The starting design, a 63-residue minibinder, lay with two helices against the ferritin-like metal-binding protein YciE from Bacteroidota. The structures were computed, and the outcomes reflect predictions rather than measured affinities.

Target sequence: MKTLEDLFKYQIKNLFSAETQLLIALQEMAKTINDKKLTKIIENHFDESKKQKSRLEVICREINISPSGKKCLAINGIIKEAEKFIKQAATNEVLDAGLIAIAQSIIHYEISRYGTAVRYAKELGLKEISEKLQETLDEEYNLNITLNKIAENKINRKALDTKK

Starting design: QEKKEYQIRFLIELIEELEREIAFAKSFKDDDDDDDEDIEEFIDDQESKIRFLLALIAKLKSQ

This is the structural model for those sequences.
């Protein structure tokens, strides 16, 4: 990897891997979550992730790269921690609270990577590609706001009240 | 029940998305032989996940 173009292509492959892993994880989280409002948020995240992956597929074709490559280790690690946490959470309320934290970790990783990818695309003069990536970045910012609100309003308070 | 039927529908939607990923990956096999092993590994991984999800659906239907 020697150029900004190489680094950009690397980031696109990494993001595609992240989105493919995320779809599976979001389905598992939606099945596991107890709070109905949080379930809806995770289901919406799944639907947005499908669109975000489709945008990456268009980008791959446009810059003529295969989406296949090494697995995104960062998302794999967060998902493995989520799996371990799900087995150890003793109450439904603690489970829901911890799953919000995990979802926010995923979202902030995506904000970091998509934000970087937008900047690389702009520097490379890839305006339409940069706009597609910006659309995904904006969706992730909005989702983070939604998760913050549900965490602050109710979910963490419920977990605090279930002392056992 | 409604919960079981909801879970099955969600699993089917996920399988369909994995099948789209496989088809997309396959579209690159004939153009560049250098990446064929990575593409095959990706396809194998997604096919394994589909088999697992199909088994989950079968289990839910038997309940």
């Amino acid at each position: 990897m020697k150029t900004l173009e190489d680094l950009f292509k690397y980031q696109i492959k990494n993001l595609f891997s992240a989105e493919t892993q995320l779809l599976i994880a979001l389905q598992e989280m939606a099945k596991t979550i107890n709070d109905k409002k949080l379930t809806k948020i995770i289901e919406n995240h799944f639907d947005e992730s499908k669109k975000q992956k489709s945008r990456l597929e268009v980008i791959c074709r446009e810059i003529n790269i295969s989406p296949s490559g090494k697995k995104c280790l960062a998302i794999n690690g967060i998902i493995k921690e989520a799996e371990k946490f799900i087995k150890q959470a003793a109450t439904n309320e603690v489970l829901d609270a911890g799953l919000i934290a995990i979802a926010q970790s995923i979202i902030h990783y995506e904000i970091s990577r998509y934000g970087t990818a937008v900047r690389y695309a702009k520097e490379l003069g890839l305006k339409e590609i940069s706009e597609k990536l910006q659309e995904t970045l904006d969706e992730e910012y909005n989702l983070n706001i939604t998760l913050n609100k549900i965490a602050e309003n109710k979910i963490n308070r419920k977990a605090l009240d279930t002392k056992k | 029940q409604e919960k079981k039927e909801y879970q099955i529908r969600f699993l089917i939607e996920l399988i369909e998305e994995l099948e789209r990923e496989i088809a997309f990956a396959k579209s690159f096999k004939d153009d560049d032989d250098d990446d064929d092993e990575d593409i095959e590994e990706f396809i194998d991984d997604q096919e394994s996940k589909i088999r697992f999800l199909l088994a989950l659906i079968a289990k839910l239907k038997s309940q």

The binder's first helix made most of the contacts. Its Phe10 and Leu14 rested around target Gln27 and Phe46, its Glu17 and Glu21 paired with target Lys53, and its Phe24 and the following loop's Phe28 gathered around target Pro67. From the second helix, Phe42 reached target Phe16 and Lys49 reached target Ile24.

The first variant was Phe10→Leu + Leu14→Val + Phe28→Ile. Phe10 had packed against target Gln27, Ala30 and Phe46, Leu14 against target Leu23, Ile24, Gln27 and Phe46, and Phe28 against target Ile65, Ser66 and Pro67. Swapping these in left a far weaker predicted binder, with no reliable placement on the target. Shrinking three packing residues together may have removed too much nonpolar surface.

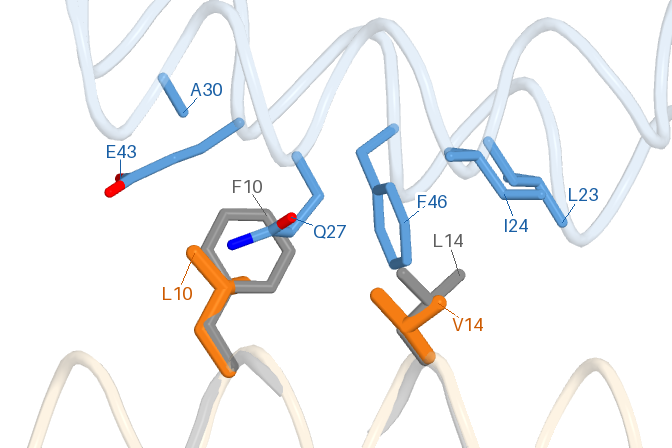
Phe10→Leu and Leu14→Val near target Leu23, Gln27 and Phe46, overlaid on the earlier pose, with old side chains gray, new ones orange and target residues blue. Here and below, any dashes link polar atoms that lie close in one sampled model; the description keeps to bonds found in a majority of the models.

Phe10→Tyr + Glu17→Tyr + Asp38→Thr altered the ring beside target Phe46, a glutamate that lay along target Leu23 and Lys50 while pairing with Lys53, and an aspartate that grazed target Ser68. Predicted affinity fell sharply, and the binding mode became uncertain. A bulky ring at position 17 may have crowded the target lysines, although that substitution was not isolated.

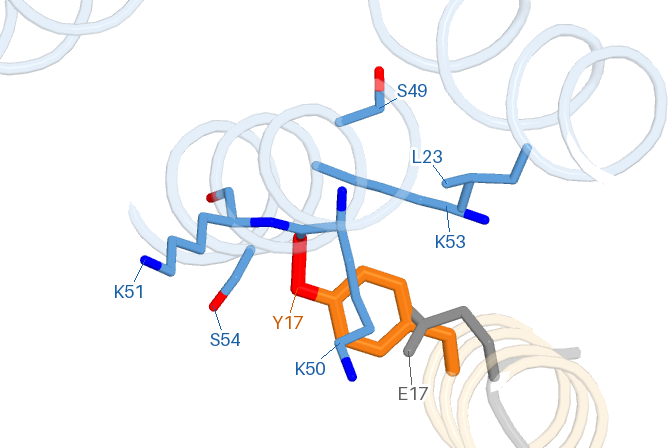
Glu17→Tyr near target Leu23, Lys50 and Lys53.

Tyr6→Leu replaced a first-helix side chain that packed on and hydrogen-bonded to target Glu43. The substitution weakened modelled affinity. Leucine, which has no hydroxyl, made no lasting target contact, and new packing of binder Phe10 on target Glu43 apparently did not compensate.

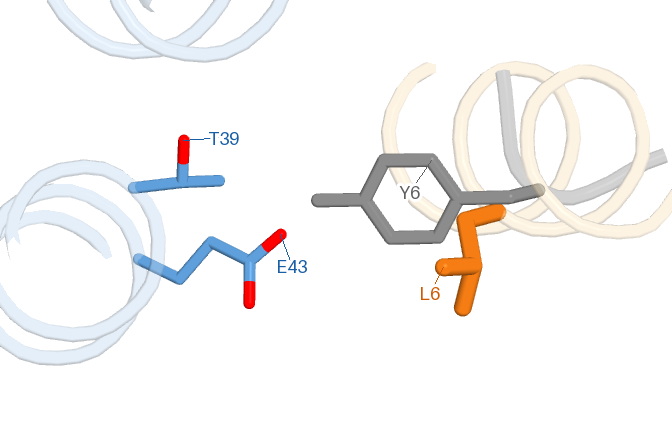
Tyr6→Leu near target Thr39 and Glu43.

Phe10→Glu + Glu13→Gly + Phe28→Met replaced the rings at target Phe46 and Pro67, along with a glutamate that touched target Phe46 and paired with Lys50, close to the like-charged Asp47. The result was predicted to be a much weaker binder and could not be placed with confidence. A charge at a packing site and a helix-loosening glycine were both plausible causes.

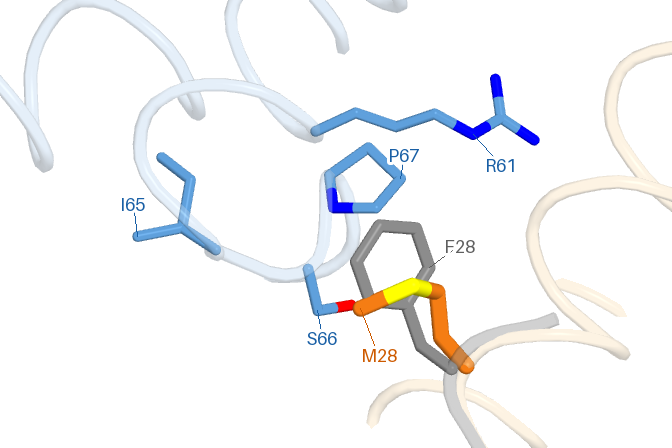
Phe28→Met near target Ile65, Ser66 and Pro67, overlaid on the earlier pose.

Phe10→Tyr + Glu17→Asp + Leu18→Gln added a hydroxyl to the ring at target Gln27 and Phe46, shortened a partner of target Lys53, and changed a leucine with no persistent target contact. Expected affinity dropped steeply, and no dependable complex emerged. Leu18 may have supported the binder's own core, which a polar glutamine would serve poorly.

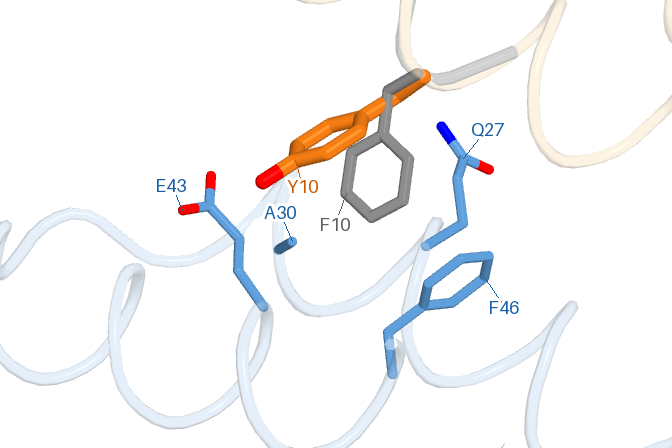
Phe10→Tyr near target Gln27, Ala30 and Phe46, overlaid on the earlier pose.

Phe10→Tyr + Leu18→Ala + Ser27→Asp changed the same ring and leucine, plus a serine that brushed target Arg61. This set greatly weakened predicted binding and left the pose unresolved. Tyr10 was common to three such variants, suggesting that its hydroxyl fitted badly, but it was always accompanied by other substitutions.

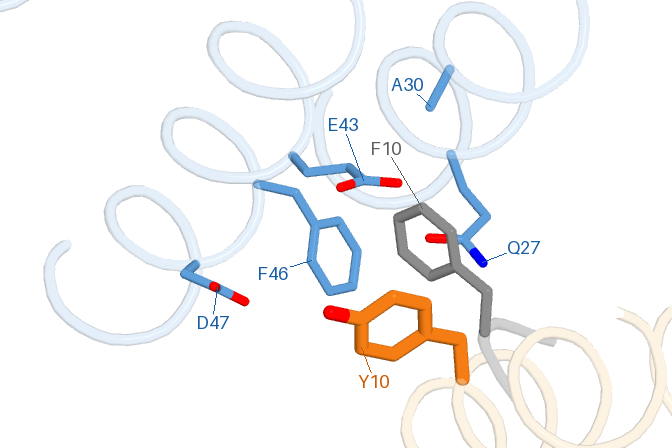
Phe10→Tyr near target Gln27, Glu43 and Phe46.

In Leu18→Met + Phe24→Tyr + Phe42→Met, Leu18 had been clear of the target, Phe24 had sat among target Phe16, Glu57, Cys60, Arg61 and Pro67, and Phe42 had rested on target Phe16. These swaps gave a far poorer predicted binder without a settled position. The site around Phe24 may have lacked room for a hydroxyl, or methionine may have covered target Phe16 less well.

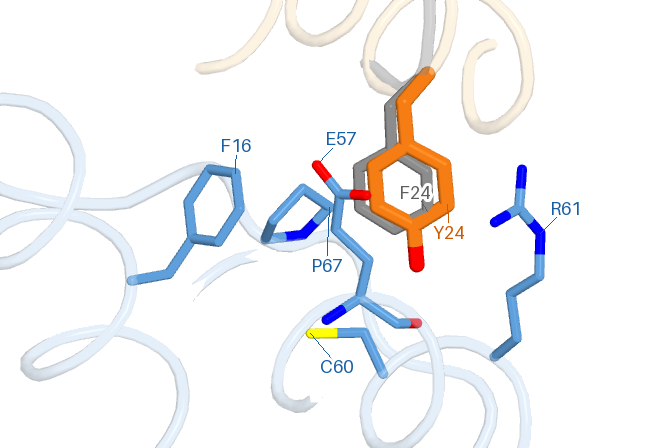
Phe24→Tyr among target Phe16, Glu57, Cys60, Arg61 and Pro67, overlaid on the earlier pose.

Glu17→Asp + Phe24→Thr + Phe28→Gln shortened a partner of target Lys53 and replaced both rings beside target Pro67. Computed affinity decreased greatly, with no credible docking. Smaller polar side chains probably could not reproduce the broad packing of the phenylalanines.

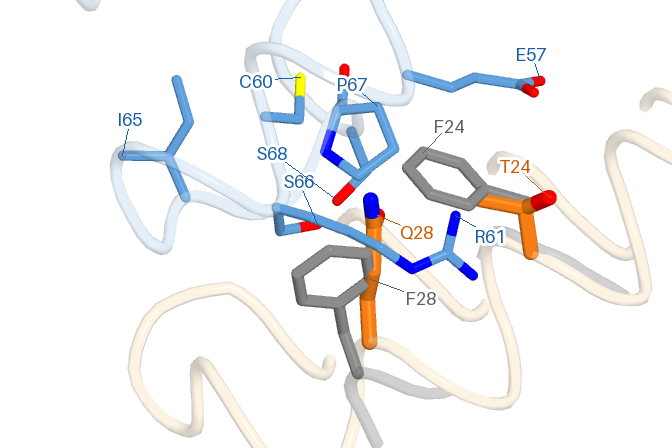
Phe24→Thr and Phe28→Gln near target Cys60, Arg61, Ile65 and Pro67, overlaid on the earlier pose.

Phe10→Leu + Glu21→Asp + Asp38→Asn changed the ring at target Gln27, Ala30 and Phe46, a glutamate touching target Thr20 and Lys53, and the aspartate near target Ser68. The combination improved predicted affinity and became the best design so far. Leu10 retained target Gln27, Asp21 kept the salt bridge to target Lys53 and packed on Phe16 despite nearing the like-charged Glu57, and Asn38 skimmed target Ser68 and Lys70.

Binder Phe28, Phe42 and Lys49 gained target Asn64, Ser68 and Thr20, respectively, while binder Tyr6 and Leu11 lost their contacts. The binder seemed to have settled toward the target's loop, although no single substitution could be credited.

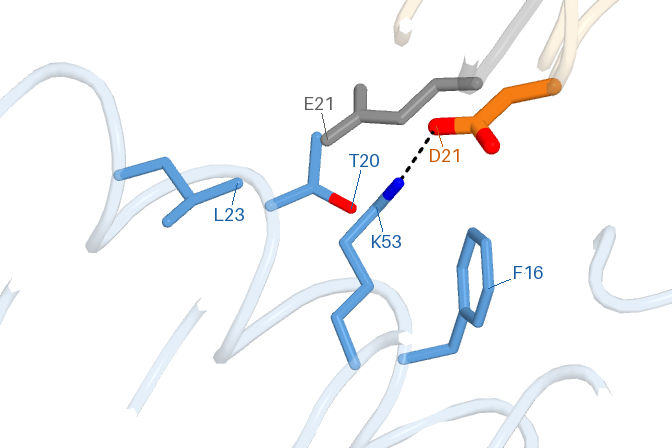
Glu21→Asp near target Phe16, Thr20 and Lys53.

On this new background, Glu17→Met + Leu18→Met + Ala25→Leu altered a salt bridge to target Lys53 and two residues lightly touching target Thr20 and the Ser66–Ser68 stretch, respectively. The variant was modelled as a much weaker binder with no trustworthy pose. Methionine offered the lysine no polar partner, and Leu25 may have been too large beside the loop.

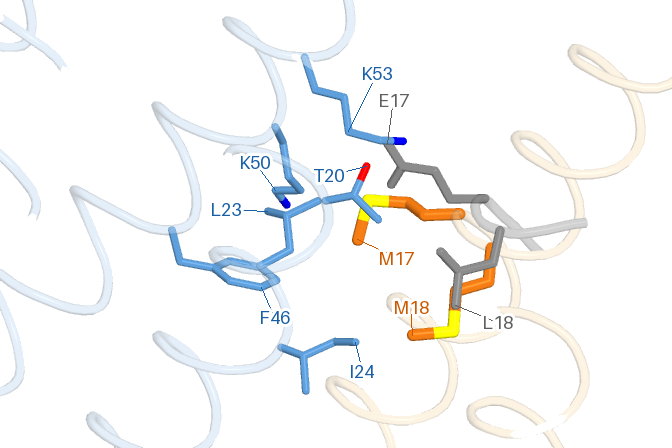
Glu17→Met and Leu18→Met near target Thr20, Leu23 and Lys53.

Phe24→Ile replaced the ring that contacted target Glu57, Cys60, Arg61 and Pro67. Predicted affinity decreased. Ile24 reached only target Pro67, binder Phe28 lost target Asn64, and binder Glu17 came close to the like-charged target Glu57. Hydrophobicity alone seemed insufficient without the ring's reach and flat shape.

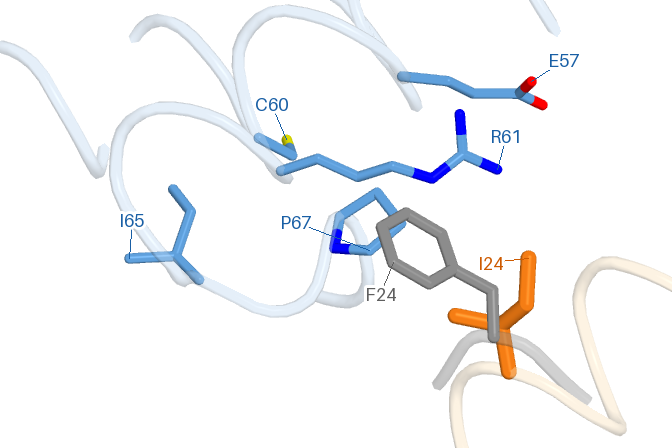
Phe24→Ile near target Glu57, Cys60, Arg61 and Pro67.

Leu10→Ser + Ala25→Gly + Phe28→Ala trimmed residues that had packed on target Gln27, skirted target Ser66–Ser68, and covered target Asn64–Ser66, respectively. This weakened computed binding. Ser10 only grazed target Gln27, while Gly25 and Ala28 formed backbone hydrogen bonds to target Ser66, on which Ala28 also packed. Those bonds apparently did not repay the lost side-chain packing.

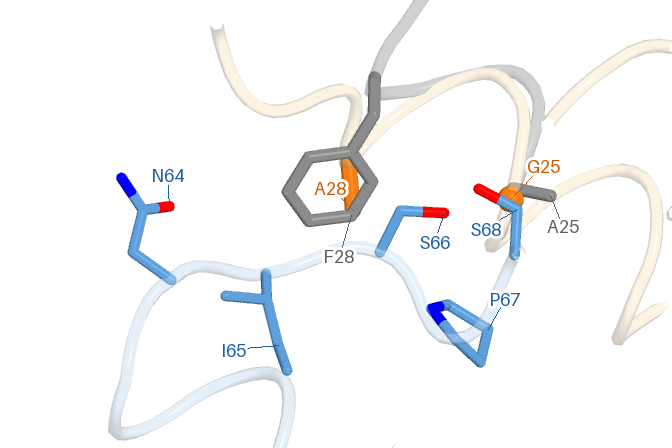
Phe28→Ala and Ala25→Gly beside target Asn64 through Ser68.

Gln7→Lys changed a first-helix residue that lay against target Lys31. The swap left an about equally good predicted binder and was not retained. Lys7 had no stable target contact, while binder Ala25 gained packing on target Pro67. The contact with target Lys31 probably contributed little.

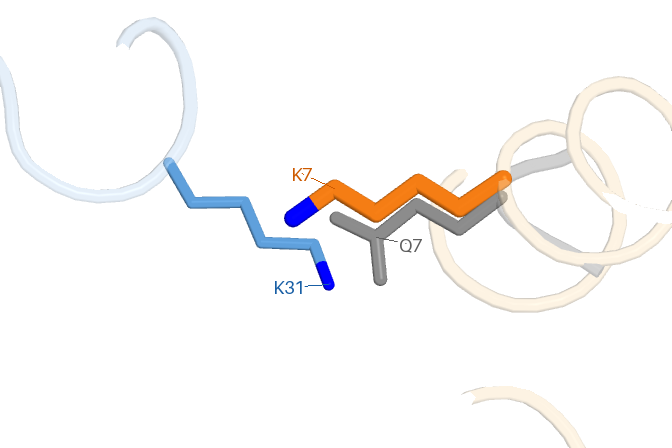
Gln7→Lys near target Lys31.

Asn38→Phe + Phe42→His + Leu56→Val lay in the second helix, where Phe42 packed on target Phe16 and Ser68, Asn38 brushed target Ser68 and Lys70, and Leu56 brushed target Glu28. Expected affinity fell far, and the placement became unreliable. Histidine may have been too polar for target Phe16, or Phe38 too bulky for the loop.

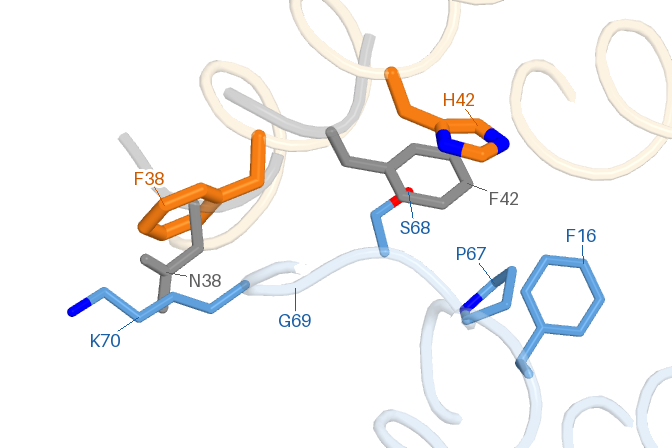
Phe42→His and Asn38→Phe near target Phe16, Ser68 and Lys70.

Glu17→Asn removed the charge from one of the binder's salt bridges to target Lys53. It improved modelled affinity and was carried forward. Asn17 hydrogen-bonded to that lysine, binder Ala25 packed on target Pro67, and binder Asp21 no longer lay close to target Glu57. A small neutral amide may have eased the crowding of acids, which the earlier Asp17 would not have done.

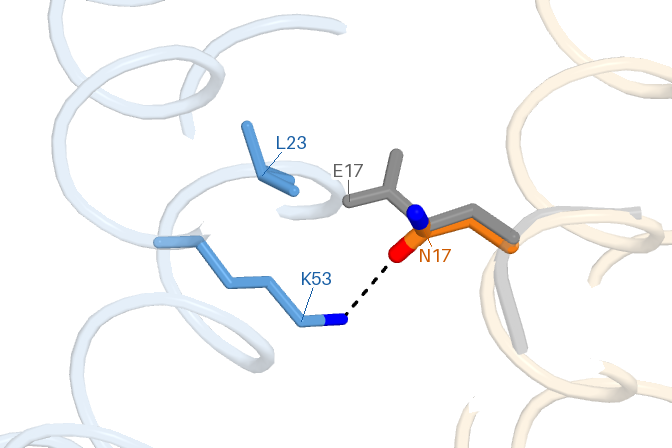
Glu17→Asn near target Leu23 and Lys53.

In Tyr6→Leu + Ile39→Gln + Phe52→Tyr, Tyr6 by then had no lasting target contact, Ile39 grazed target Ser68, and Phe52, in the second helix, packed on target Ile24. The variant was a stronger predicted binder and became the best design so far. Tyr52 kept target Ile24 and added packing and a hydrogen bond to Glu28, the likeliest source of the gain, though it was not tested alone. Leu6 and Gln39 made no new contacts, and Asn17 lost its bond to target Lys53. Tyr6→Leu, costly earlier, was presumably tolerated because the contact with target Glu43 had already gone.

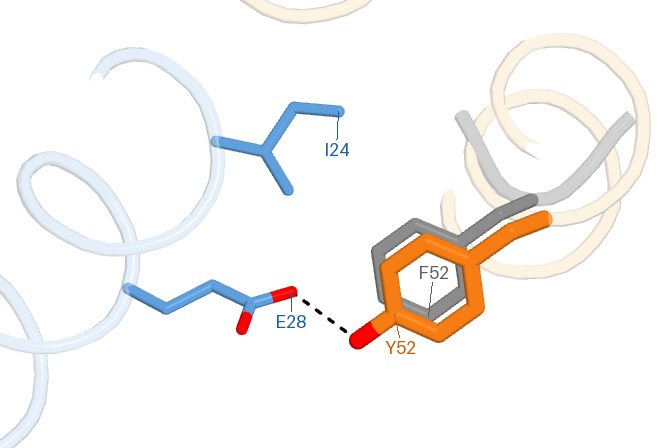
Phe52→Tyr near target Ile24 and Glu28.

Arg20→Gln + Asn38→Val + Glu41→Ile replaced an arginine without a steady target partner and two residues that now held target Lys70, by a hydrogen bond and a salt bridge, respectively. Predicted affinity dropped sharply, leaving no convincing pose. Valine and isoleucine could supply neither interaction, and both branch near the backbone, which may also have strained the helix.

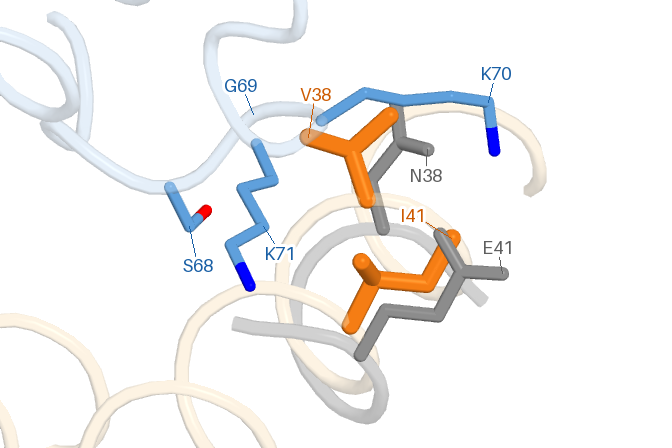
Asn38→Val and Glu41→Ile near target Ser68, Lys70 and Lys71, overlaid on the earlier pose.

Ile43→Val shortened a second-helix residue that did not engage the target. It left computed affinity essentially as it was and was not adopted. Val43 also stayed clear of the target, and a new backbone hydrogen bond from binder Ala25 to target Ser66 brought no evident benefit.

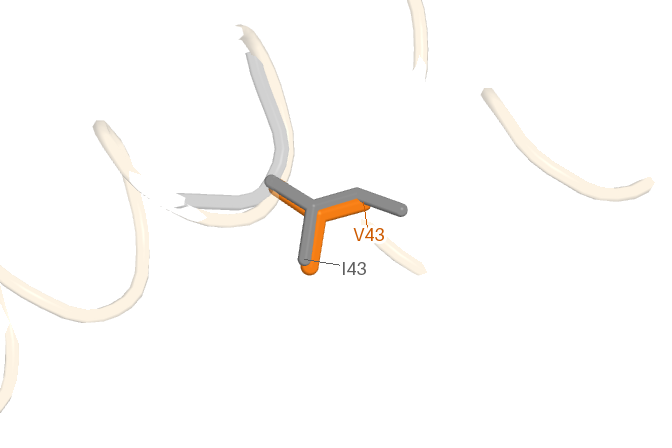
Ile43→Val, with no target residue near enough to be drawn.

In Leu10→Gln + Asp33→Tyr + Tyr52→Asp, Leu10 had packed on target Gln27 and Phe46, the loop residue Asp33 had paired with target Lys9 near the like-charged Asp6, and Tyr52 had held target Ile24 and Glu28. These swaps gave a weaker predicted binder. Gln10 kept target Gln27 and hydrogen-bonded to Lys31 but lost Phe46, Tyr33 traded the salt bridge for packing on target Asp6, and Asp52 lost contact altogether. Binder Gln7 and Lys49 also shed contacts, and the losses probably outweighed new packing by binder Leu14 and Phe28.

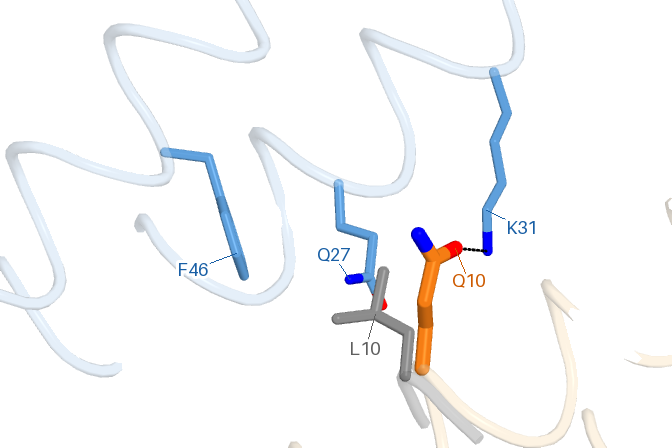
Leu10→Gln near target Gln27, Lys31 and Phe46.

The best design overall carried Tyr6→Leu + Phe10→Leu + Glu17→Asn + Glu21→Asp + Asp38→Asn + Ile39→Gln + Phe52→Tyr. It was predicted to bind far better than the starting design, with a confidently modelled interface.

Final design: QEKKELQIRLLIELIENLERDIAFAKSFKDDDDDDDENQEEFIDDQESKIRYLLALIAKLKSQ

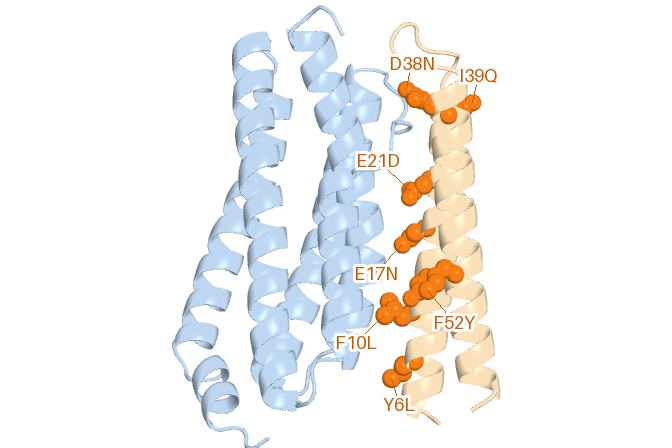
The whole final complex, with the target pale blue, the binder pale orange and side chains that differ from the start as orange spheres.

The predictions favored nonpolar packing along the interface. Binder leucines at 10 and 14 covered target Gln27 and Phe46, while phenylalanines at 24, 28 and 42 surrounded target Pro67 and extended to Cys60, Arg61 and Phe16. The case for a ring was clearest at position 24, where it was tested alone. At 52, the favored design had a tyrosine that both packed on target Ile24 and bonded to Glu28.

Around these patches, the models favored polar partners for the target's lysines: binder Asp21 for Lys53, Asn38 and Glu41 for Lys70, Asp45 for Lys71, and the loop's Asp33 and Asp34 for Lys9 and Lys13. More acid was not always preferred, since neutral asparagine surpassed glutamate at 17. The predictions argued against small or polar replacements for the main packing residues and against nonpolar side chains facing target Lys70, and less firmly against tyrosine at 10 or changes to Leu18, although all of these lessons came from combined substitutions.